# A helical minibinder at the surface of sigma-24

The target is RNA polymerase subunit sigma-24 from Bacillota.

Target sequence: MKGGKVVKTAVFKNIQMERKMDLALLAKNGDKEAFSSLIQENKRNLYRVAKGILHHEADVEDAIQITILKAYENISKLRVADYFKTWLIRILINECKSMLRKRYRTVYLDNSNHETASVEDTYENLELQEALYSLKEKLRIVTVLFYYEDLSTKEIAKILSIPEGTVRSRLSKARILLQIKLSEIRKEQ

Starting minibinder, 63 residues: MKRKKKIKRILMKNIYSYFKILRELEEEKESSSDSEEKEEISKKIEYVLELIDKLLKLFFKLD

In silico complex, binder last:
């Protein structure tokens, strides 16, 4: 029986989870270094999620900054059973939605600064990012949460306060639209 | 990092190929009049969707 190696792996994983819970408990109790460490562990993820949802770099930076501030103000309310990452992402999604609502949809004209992808990006990266941005808000949010953050459809449903079936149908539609958009891009090659 | 760029290129090539296969399977299912054949094609479609999901998750994790 090969139980020894598997047992060691399970013990190591449990120790790592206990350390993450200790940081969250310390942060809940006012430990600023623990809070900063939790944010640093998630800052890249916050940026990727916000960038996938929002169109303007200034809005991305604002959403992240507001999210960190609200997380700091409300960390004491984090339940022991909740994971810090999922809780933090919920705050970010709410800020992203708020910023999208604030962008006027009527005849209000605003010359927003264009911020393009870095010239160092590959063709393949730009093509998938372009396809992602072509999705409407509701589809784009579930797509970003599912693929960027590896969240289950059940977790996404909880974060967005929608039925899991709605998450599944949005993901199904998003895949179809991504397929169509990527096919259009590739025809010119 | 150059290693990330190379891996992302390989992943994107595979993602595109599986999307093409998915489209072909969907067309085959649409043109089929046999319910047993449609069921078999549907199983292949689900398998290809699972592969696409895994590849997309890997691709975005490299960002």
């Amino acid at each position: 029986m090969k139980g020894g190696k598997v047992v060691k792996t399970a013990v190591f994983k449990n120790i790592q989870m206990e350390r993450k819970m200790d940081l969250a408990l310390l942060a809940k109790n006012g430990d600023k270094e623990a809070f900063s460490s939790l944010i640093q562990e998630n800052k890249r993820n916050l940026y990727r999620v916000a960038k996938g949802i929002l169109h303007h770099e200034a809005d991305v930076e604002d959403a992240i900054q507001i999210t960190i501030l609200k997380a700091y103000e409300n960390i004491s309310k984090l339940r022991v059973a909740d994971y810090f990452k999922t809780w933090l992402i919920r705050i970010l999604i709410n800020e992203c939605k708020s910023m999208l609502r604030k962008r006027y949809r009527t005849v209000y004209l605003d010359n927003s600064n264009h911020e393009t992808a870095s010239v160092e990006d590959t063709y393949e990266n730009l093509e998938l990012q372009e396809a992602l941005y072509s999705l409407k808000e509701k589809l784009r949010i579930v797509t970003v949460l599912f693929y960027y953050e590896d969240l289950s459809t059940k977790e996404i449903a909880k974060i967005l306060s929608i039925p899991e079936g709605t998450v599944r149908s949005r993901l199904s539609k998003a895949r179809i639209l991504l397929q169509i958009k990527l096919s259009e891009i590739r025809k010119e090659q | 990092m150059k290693r990330k760029k190379k891996i992302k290129r390989i992943l994107m090539k595979n993602i595109y190929s599986y999307f093409k296969i998915l489209r072909e399977l969907e067309e085959e299912k649409e043109s089929s009049s046999d319910s047993e054949e449609k069921e078999e094609i549907s199983k292949k479609i689900e398998y290809v969707l699972e592969l696409i999901d895994k590849l997309l998750k890997l691709f975005f994790k490299l960002d």

All structures here are computer models, and every effect on binding is a prediction from scoring their interfaces, not a measurement.

## Helix 2 at the target's L128 and Y147

The first variant carries F60M in helix 2 of the binder, where F60 rests against the target's L128, Y147 and Y148. It is inferior by the score, so the starting design remains the running best. The model cannot place this variant on the target with confidence, which leaves the contacts of M60 unknown. A flexible methionine probably makes a poor replacement for a broad, rigid ring among these leucine and tyrosine side chains.

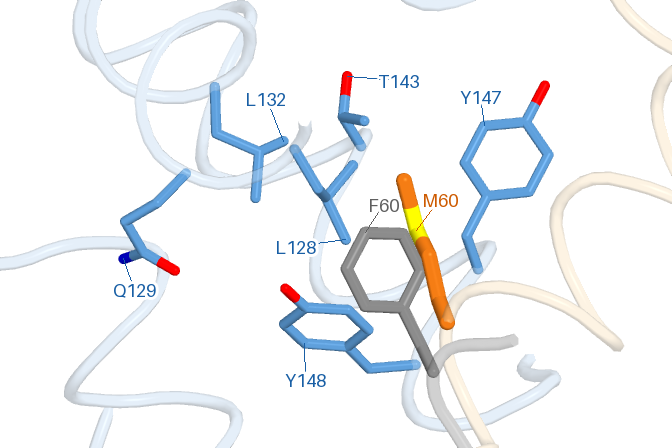
F60M beside the target's L128, L132, Y147 and Y148, with the old side chain in gray, the new one in orange and target residues in blue. The close-ups each come from a single predicted structure, whose polar contacts are dashed; a bond that most other predictions lack is treated as absent in the text.

One helical turn away, L56M replaces a binder leucine that touches the target's L128 and Y147. This variant is superior by the score and becomes the running best. M56 keeps the Y147 contact but not, in this model, the one with L128. Elsewhere, the binder's R9 meets the target's E124, and the backbone of F60 forms a hydrogen bond with the target's R48. The benefit may come from a small resettling of the binder, since the contacts of M56 alone do not explain it.

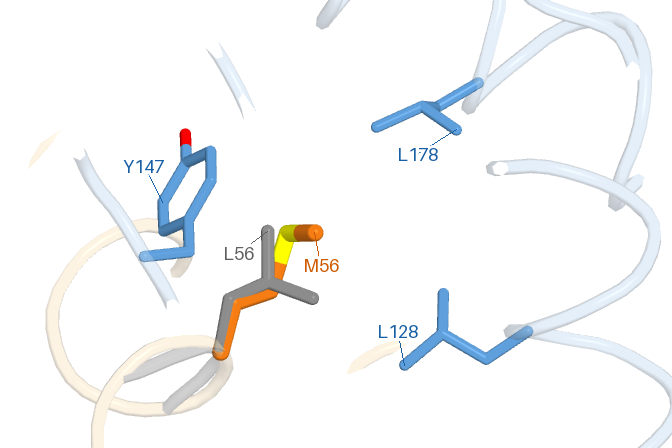
L56M with the target's L128, Y147 and L178.

## Along helix 1

K5Q removes a positive charge near the binder's N-terminus, where K5 now only grazes the target's D121. The score is essentially unchanged, and the substitution is not kept. Q5 lies against the target's T122, while two hydrogen bonds disappear: binder R23 to target S183, and the binder's F60 backbone to target R48. Neither these bonds nor the lysine's charge appears to count for much.

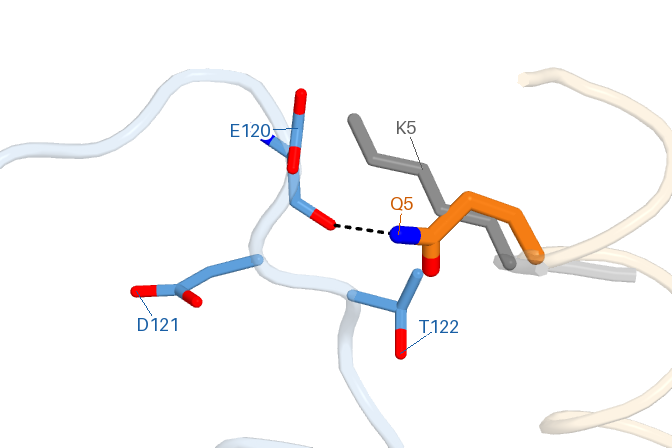
K5Q near the target's E120, D121 and T122.

Farther along the helix, L22F/E26N changes two binder residues that each make only glancing contact with the target's Q179. By the score the pair is far superior, and both substitutions enter the running best. F22 lies against the target's I176 and Q179, whereas N26 finds no lasting partner. The binder's R23 now leans on Q179, although its hydrogen bond to S183 is lost, as is the one from the binder's F19 backbone to Q179. The larger ring plausibly covers surface that leucine could not reach, but the two substitutions are never tested apart, so neither can be given the credit.

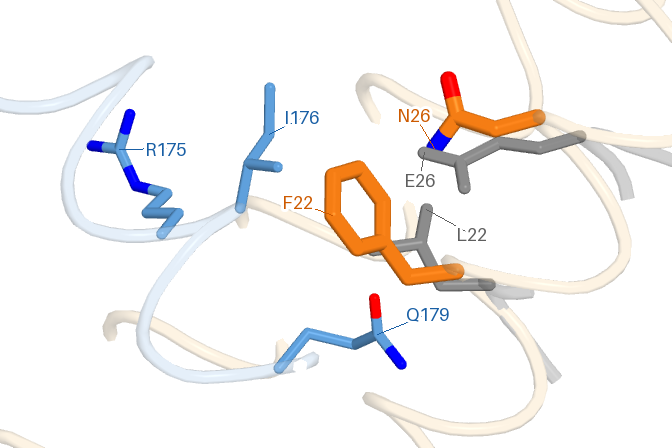
L22F/E26N with the target's R175, I176 and Q179.

E28A trims a binder glutamate that has no persistent contact with the target. The variant scores about level with the running best and is set aside. A28 is also out of contact, and although the binder's F19 picks up the target's L178, no clear advantage follows. Position 28 seems to lie too far from the target for its charge to matter.

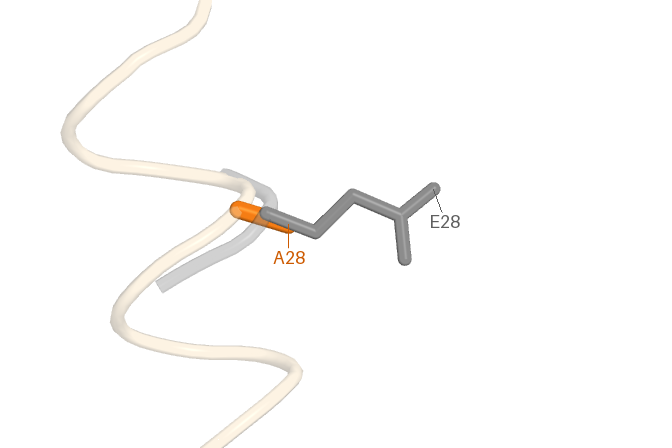
E28A, with no target residue close enough to be drawn.

## The ends of the binder and position 55

D63L alters the binder's last residue, a loop aspartate whose backbone forms a hydrogen bond with the target's R44. The result is far inferior by the score, and D63 stays. L63 lies against the target's N125 and Y148, and the bond to R44 is gone. The leucine may draw the tail into a less favorable position, and it also removes a negative charge near an arginine. Added nonpolar contact does not necessarily improve an interface.

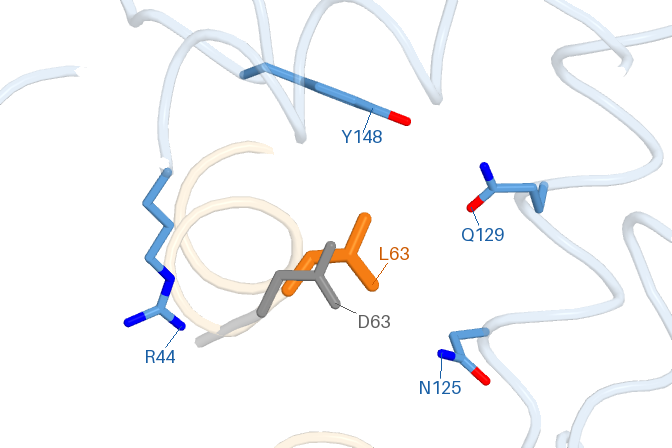
D63L among the target's R44, N125, Q129 and Y148.

Near the other end of the binder, R9Q replaces an arginine that lies along the target's E124 and forms a salt bridge with it. The score hardly moves, and the running best retains R9. Q9 just brushes E124 and has no charge to pair with it. The bridge therefore seems to add little, as often happens when water competes for both partners.

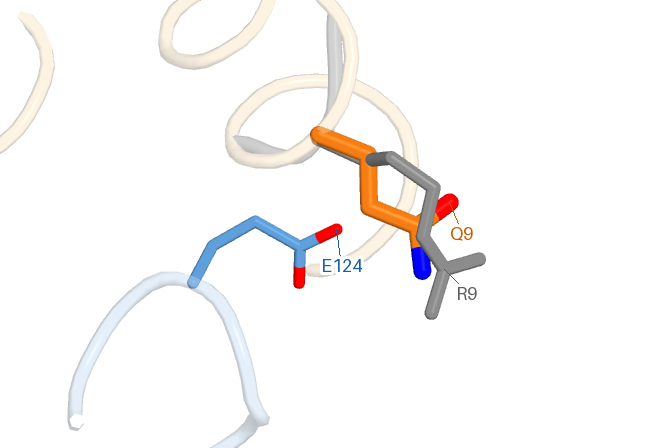
R9Q opposite the target's E124.

L55A shortens a leucine in the binder's helix 2 that makes no consistent contact with the target. The score rates this variant superior, making it the new running best. A55 does not engage the target either, but the binder's F19 adds contacts with the target's R175 and L178. The effect is presumably indirect: alanine suits a helix, and its smaller size may let the binder's helices settle so that F19 sits more snugly.

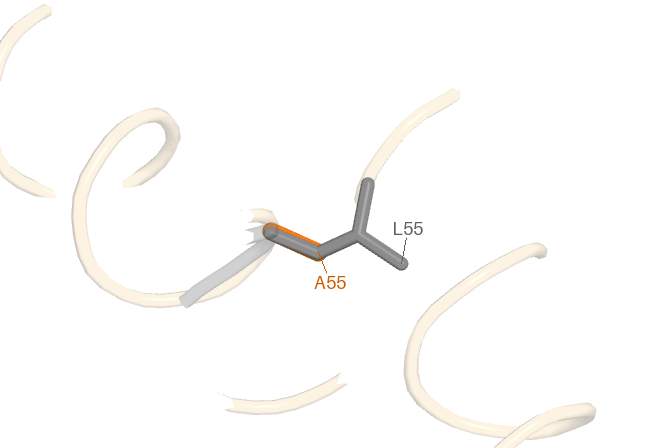
L55A, which has no target residue near enough to show.

## The nonpolar face and its margins

F19M exchanges the binder ring that now spans the target's R175, L178, Q179 and L182 for a slender chain. This variant is far inferior by the score and is dropped. M19 reaches only Q179, and the binder's F22 loses its own contact with that residue. Phenylalanine likely provides the breadth to cover both leucines and the aliphatic parts of the arginine and glutamine, and it may steady F22 as well.

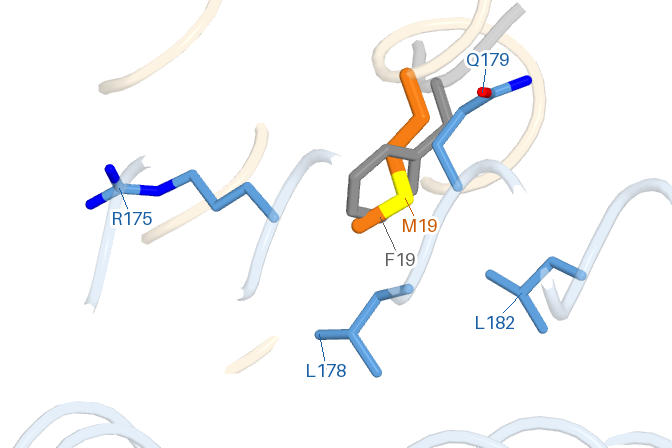
F19M with the target's R175, L178, Q179 and L182.

F60I returns to helix 2, where the binder's F60 by now contacts the target's L132 as well as L128, Y147 and Y148. The score finds the variant inferior, so phenylalanine remains. I60 keeps L128 and the tyrosines but falls short of L132. Contacts also lapse between binder M12 and target L128, and between binder F22 and target Q179. Taken with F60M, this suggests that the site needs the size and flat shape of the ring, and that nonpolar character alone is insufficient.

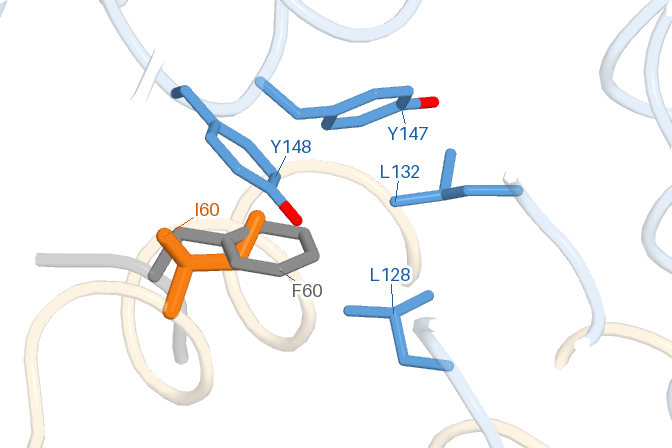
F60I with the target's L128, L132, Y147 and Y148.

K5R swaps one basic side chain for another at a binder position that currently rests on the target's T122. The two designs are comparable by the score, and lysine is retained. R5 touches the same threonine, while the binder's L49 slips away from the target's R175. With glutamine and arginine both tolerated, position 5 appears to accept a range of long polar residues.

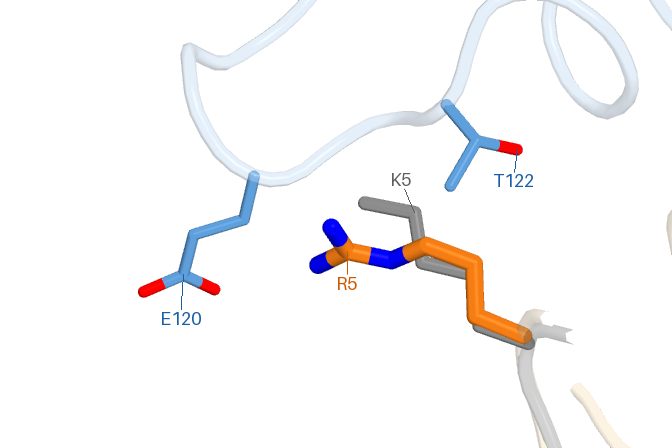
K5R beside the target's E120 and T122.

I15K puts a charge in place of a binder isoleucine that only skims the target's L182. By the score it is far inferior, and it goes no further. No reliable bound arrangement emerges, so any explanation is tentative. Position 15 lies between the binder's M12 and F19 on the same side of the helix, where lysine could be costly to bury or could disturb the binder's own core. A residue with little direct contact can still be hard to replace.

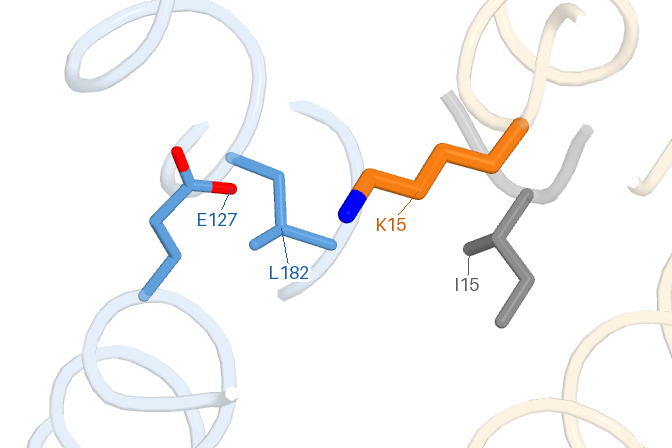
I15K near the target's E127 and L182.

## Around the target's F146, Y147 and D150

K57Y replaces a binder lysine that runs along the target's F146, Y147 and D150 and forms a salt bridge with the aspartate. The variant proves far inferior by the score and is not adopted. Y57 touches only D150, with no charge to complement it, and the binder's K61 comes close to the like-charged R48 of the target. In helix 1, F19 loses the target's L178 and F22 loses Q179. Lysine seems to do two jobs here, laying its methylene groups against the rings and offering its amine to the carboxylate.

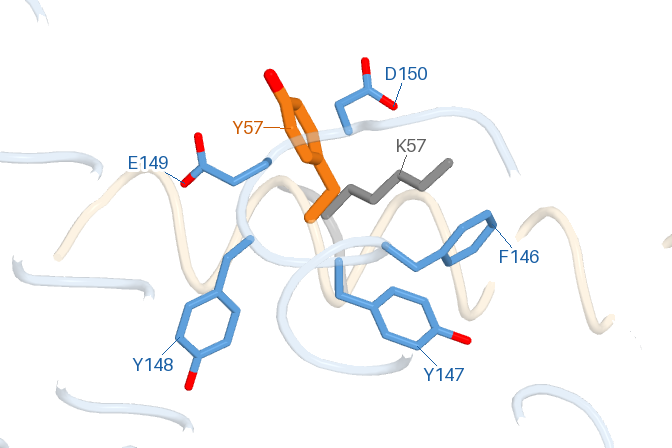
K57Y with the target's F146, Y147, Y148, E149 and D150.

Next door, M56I introduces a branched side chain where the binder's methionine now touches the target's L128 and Y147. The score shows no real difference, and M56 stays in the running best. I56 keeps only Y147, and the binder's F19 loses the target's L178. The position evidently has room for more than one nonpolar shape, so the earlier gain over leucine need not reflect anything unique to methionine.

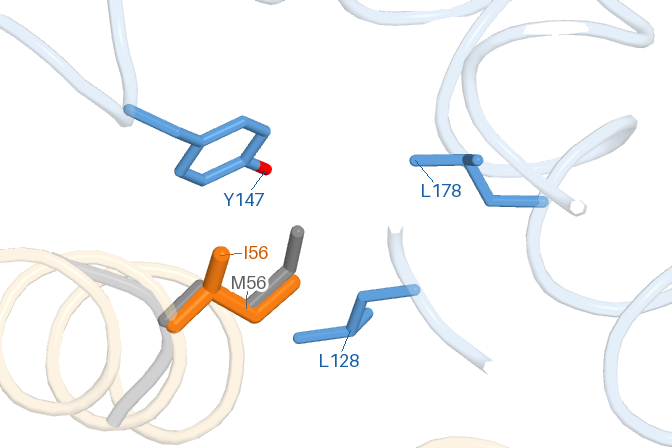
M56I with the target's L128, Y147 and L178.

K57F sets a ring without a hydroxyl in place of the same binder lysine, with its contacts to the target's F146 and Y147 and its salt bridge to D150. This variant is far inferior by the score, leaving K57 in place. F57 touches D150 alone, while the binder's F19 parts from the target's L178 and M56 from L128. Because both aromatic residues fare poorly, the tyrosine hydroxyl is unlikely to be the cause. The loss of a long, flexible, positive side chain fits both results.

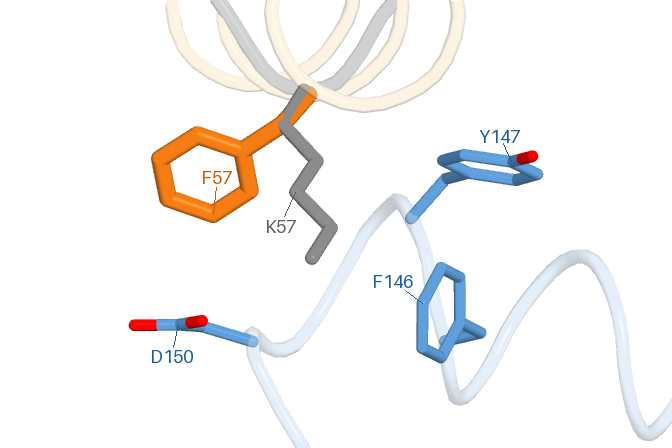
K57F with the target's F146, Y147 and D150.

## Helix 1 around the target's Q179

F19R brings a positive charge to the binder position whose ring covers the target's R175, L178, Q179 and L182. The score judges it far inferior, and F19 is kept. The model gives no dependable placement for this variant. Arginine would put a charge beside two leucines and near R175, but since neutral methionine also does badly, the missing ring is probably a large part of the problem.

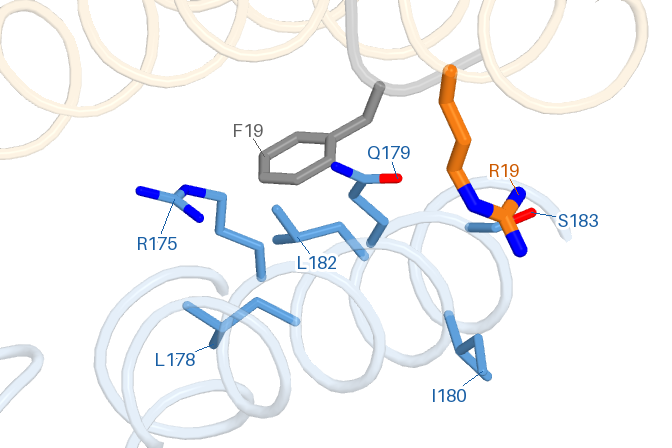
F19R with the target's R175, L178, Q179, I180, L182 and S183.

R23G removes the side chain of a binder arginine that leans on the target's Q179. The variant is superior by the score and takes over as the running best. G23 makes only faint contact with Q179, and no new interaction accounts for the gain. Removing the arginine might relieve crowding beside the binder's F19 and F22, but this is conjecture, particularly as glycine usually destabilizes a helix.

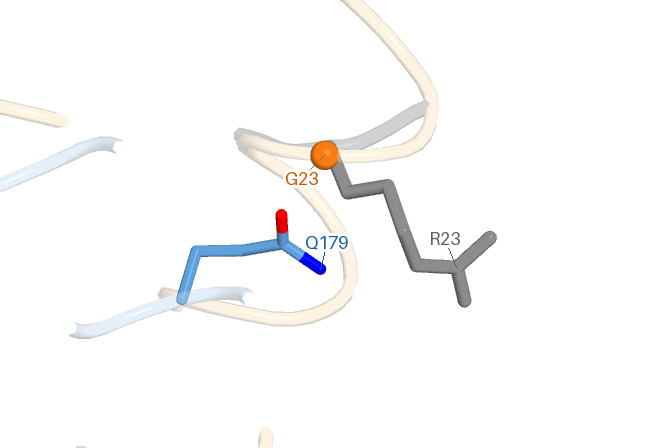
R23G opposite the target's Q179.

S31A changes a binder serine that has no regular partner on the target. The score is much the same, so serine remains. A31 likewise stays clear of the target, which probably explains why the hydroxyl makes no difference.

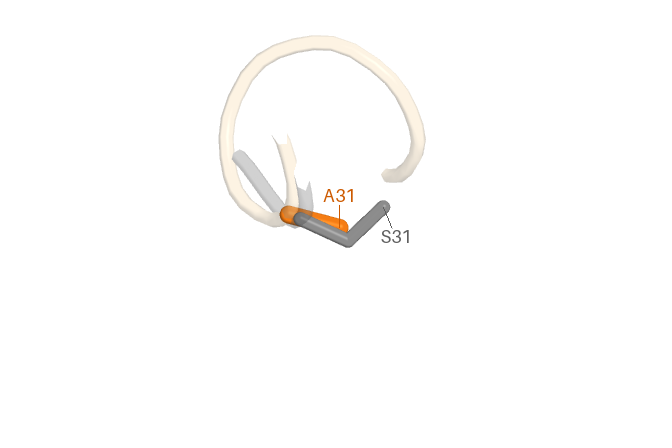
S31A, with no target residue within drawing range.

## What the target asks of a binder

The best design overall carries L22F/E26N together with R23G, L55A and L56M. It is far superior to the starting design by the score, and its interface is predicted with confidence.

Final sequence: MKRKKKIKRILMKNIYSYFKIFGELNEEKESSSDSEEKEEISKKIEYVLELIDKAMKLFFKLD

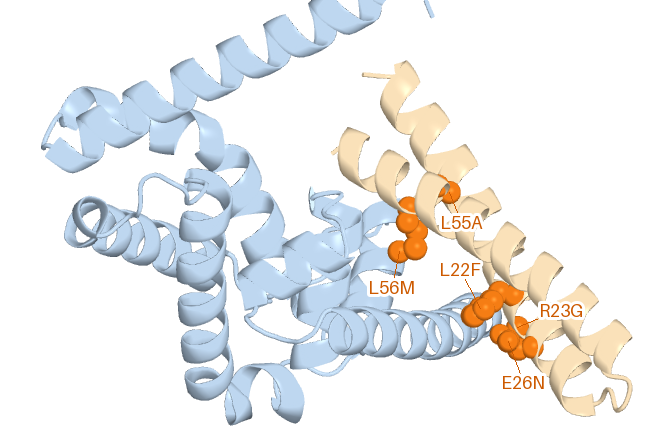
The final complex, with the target in pale blue, the binder in pale orange and the side chains that differ from the start as orange spheres.

The predictions favor an aromatic ring on each binder helix: F19 against the target's R175, L178, Q179 and L182, and F60 against L128, L132, Y147 and Y148. The binder's F22 extends the first patch to the target's I176, though its benefit is seen only together with N26. Position 56, beside the target's Y147, suits methionine or isoleucine.

Among the binder's polar residues, the models favor lysine at 57, which combines contact with the target's F146 and Y147 with a salt bridge to D150. The binder's D53 forms a salt bridge with the target's R175 and a hydrogen bond with Y147, and its M12, Y16 and F59 add further contact, but none of these is tested by substitution. Small residues are preferred at binder positions 23 and 55, apparently for indirect reasons, while 5, 9, 28 and 31 tolerate the changes tried.

For the best predicted binding, avoid giving up the rings at binder positions 19 and 60, placing lysine at 15, putting an aromatic residue at 57, or replacing the terminal aspartate with leucine.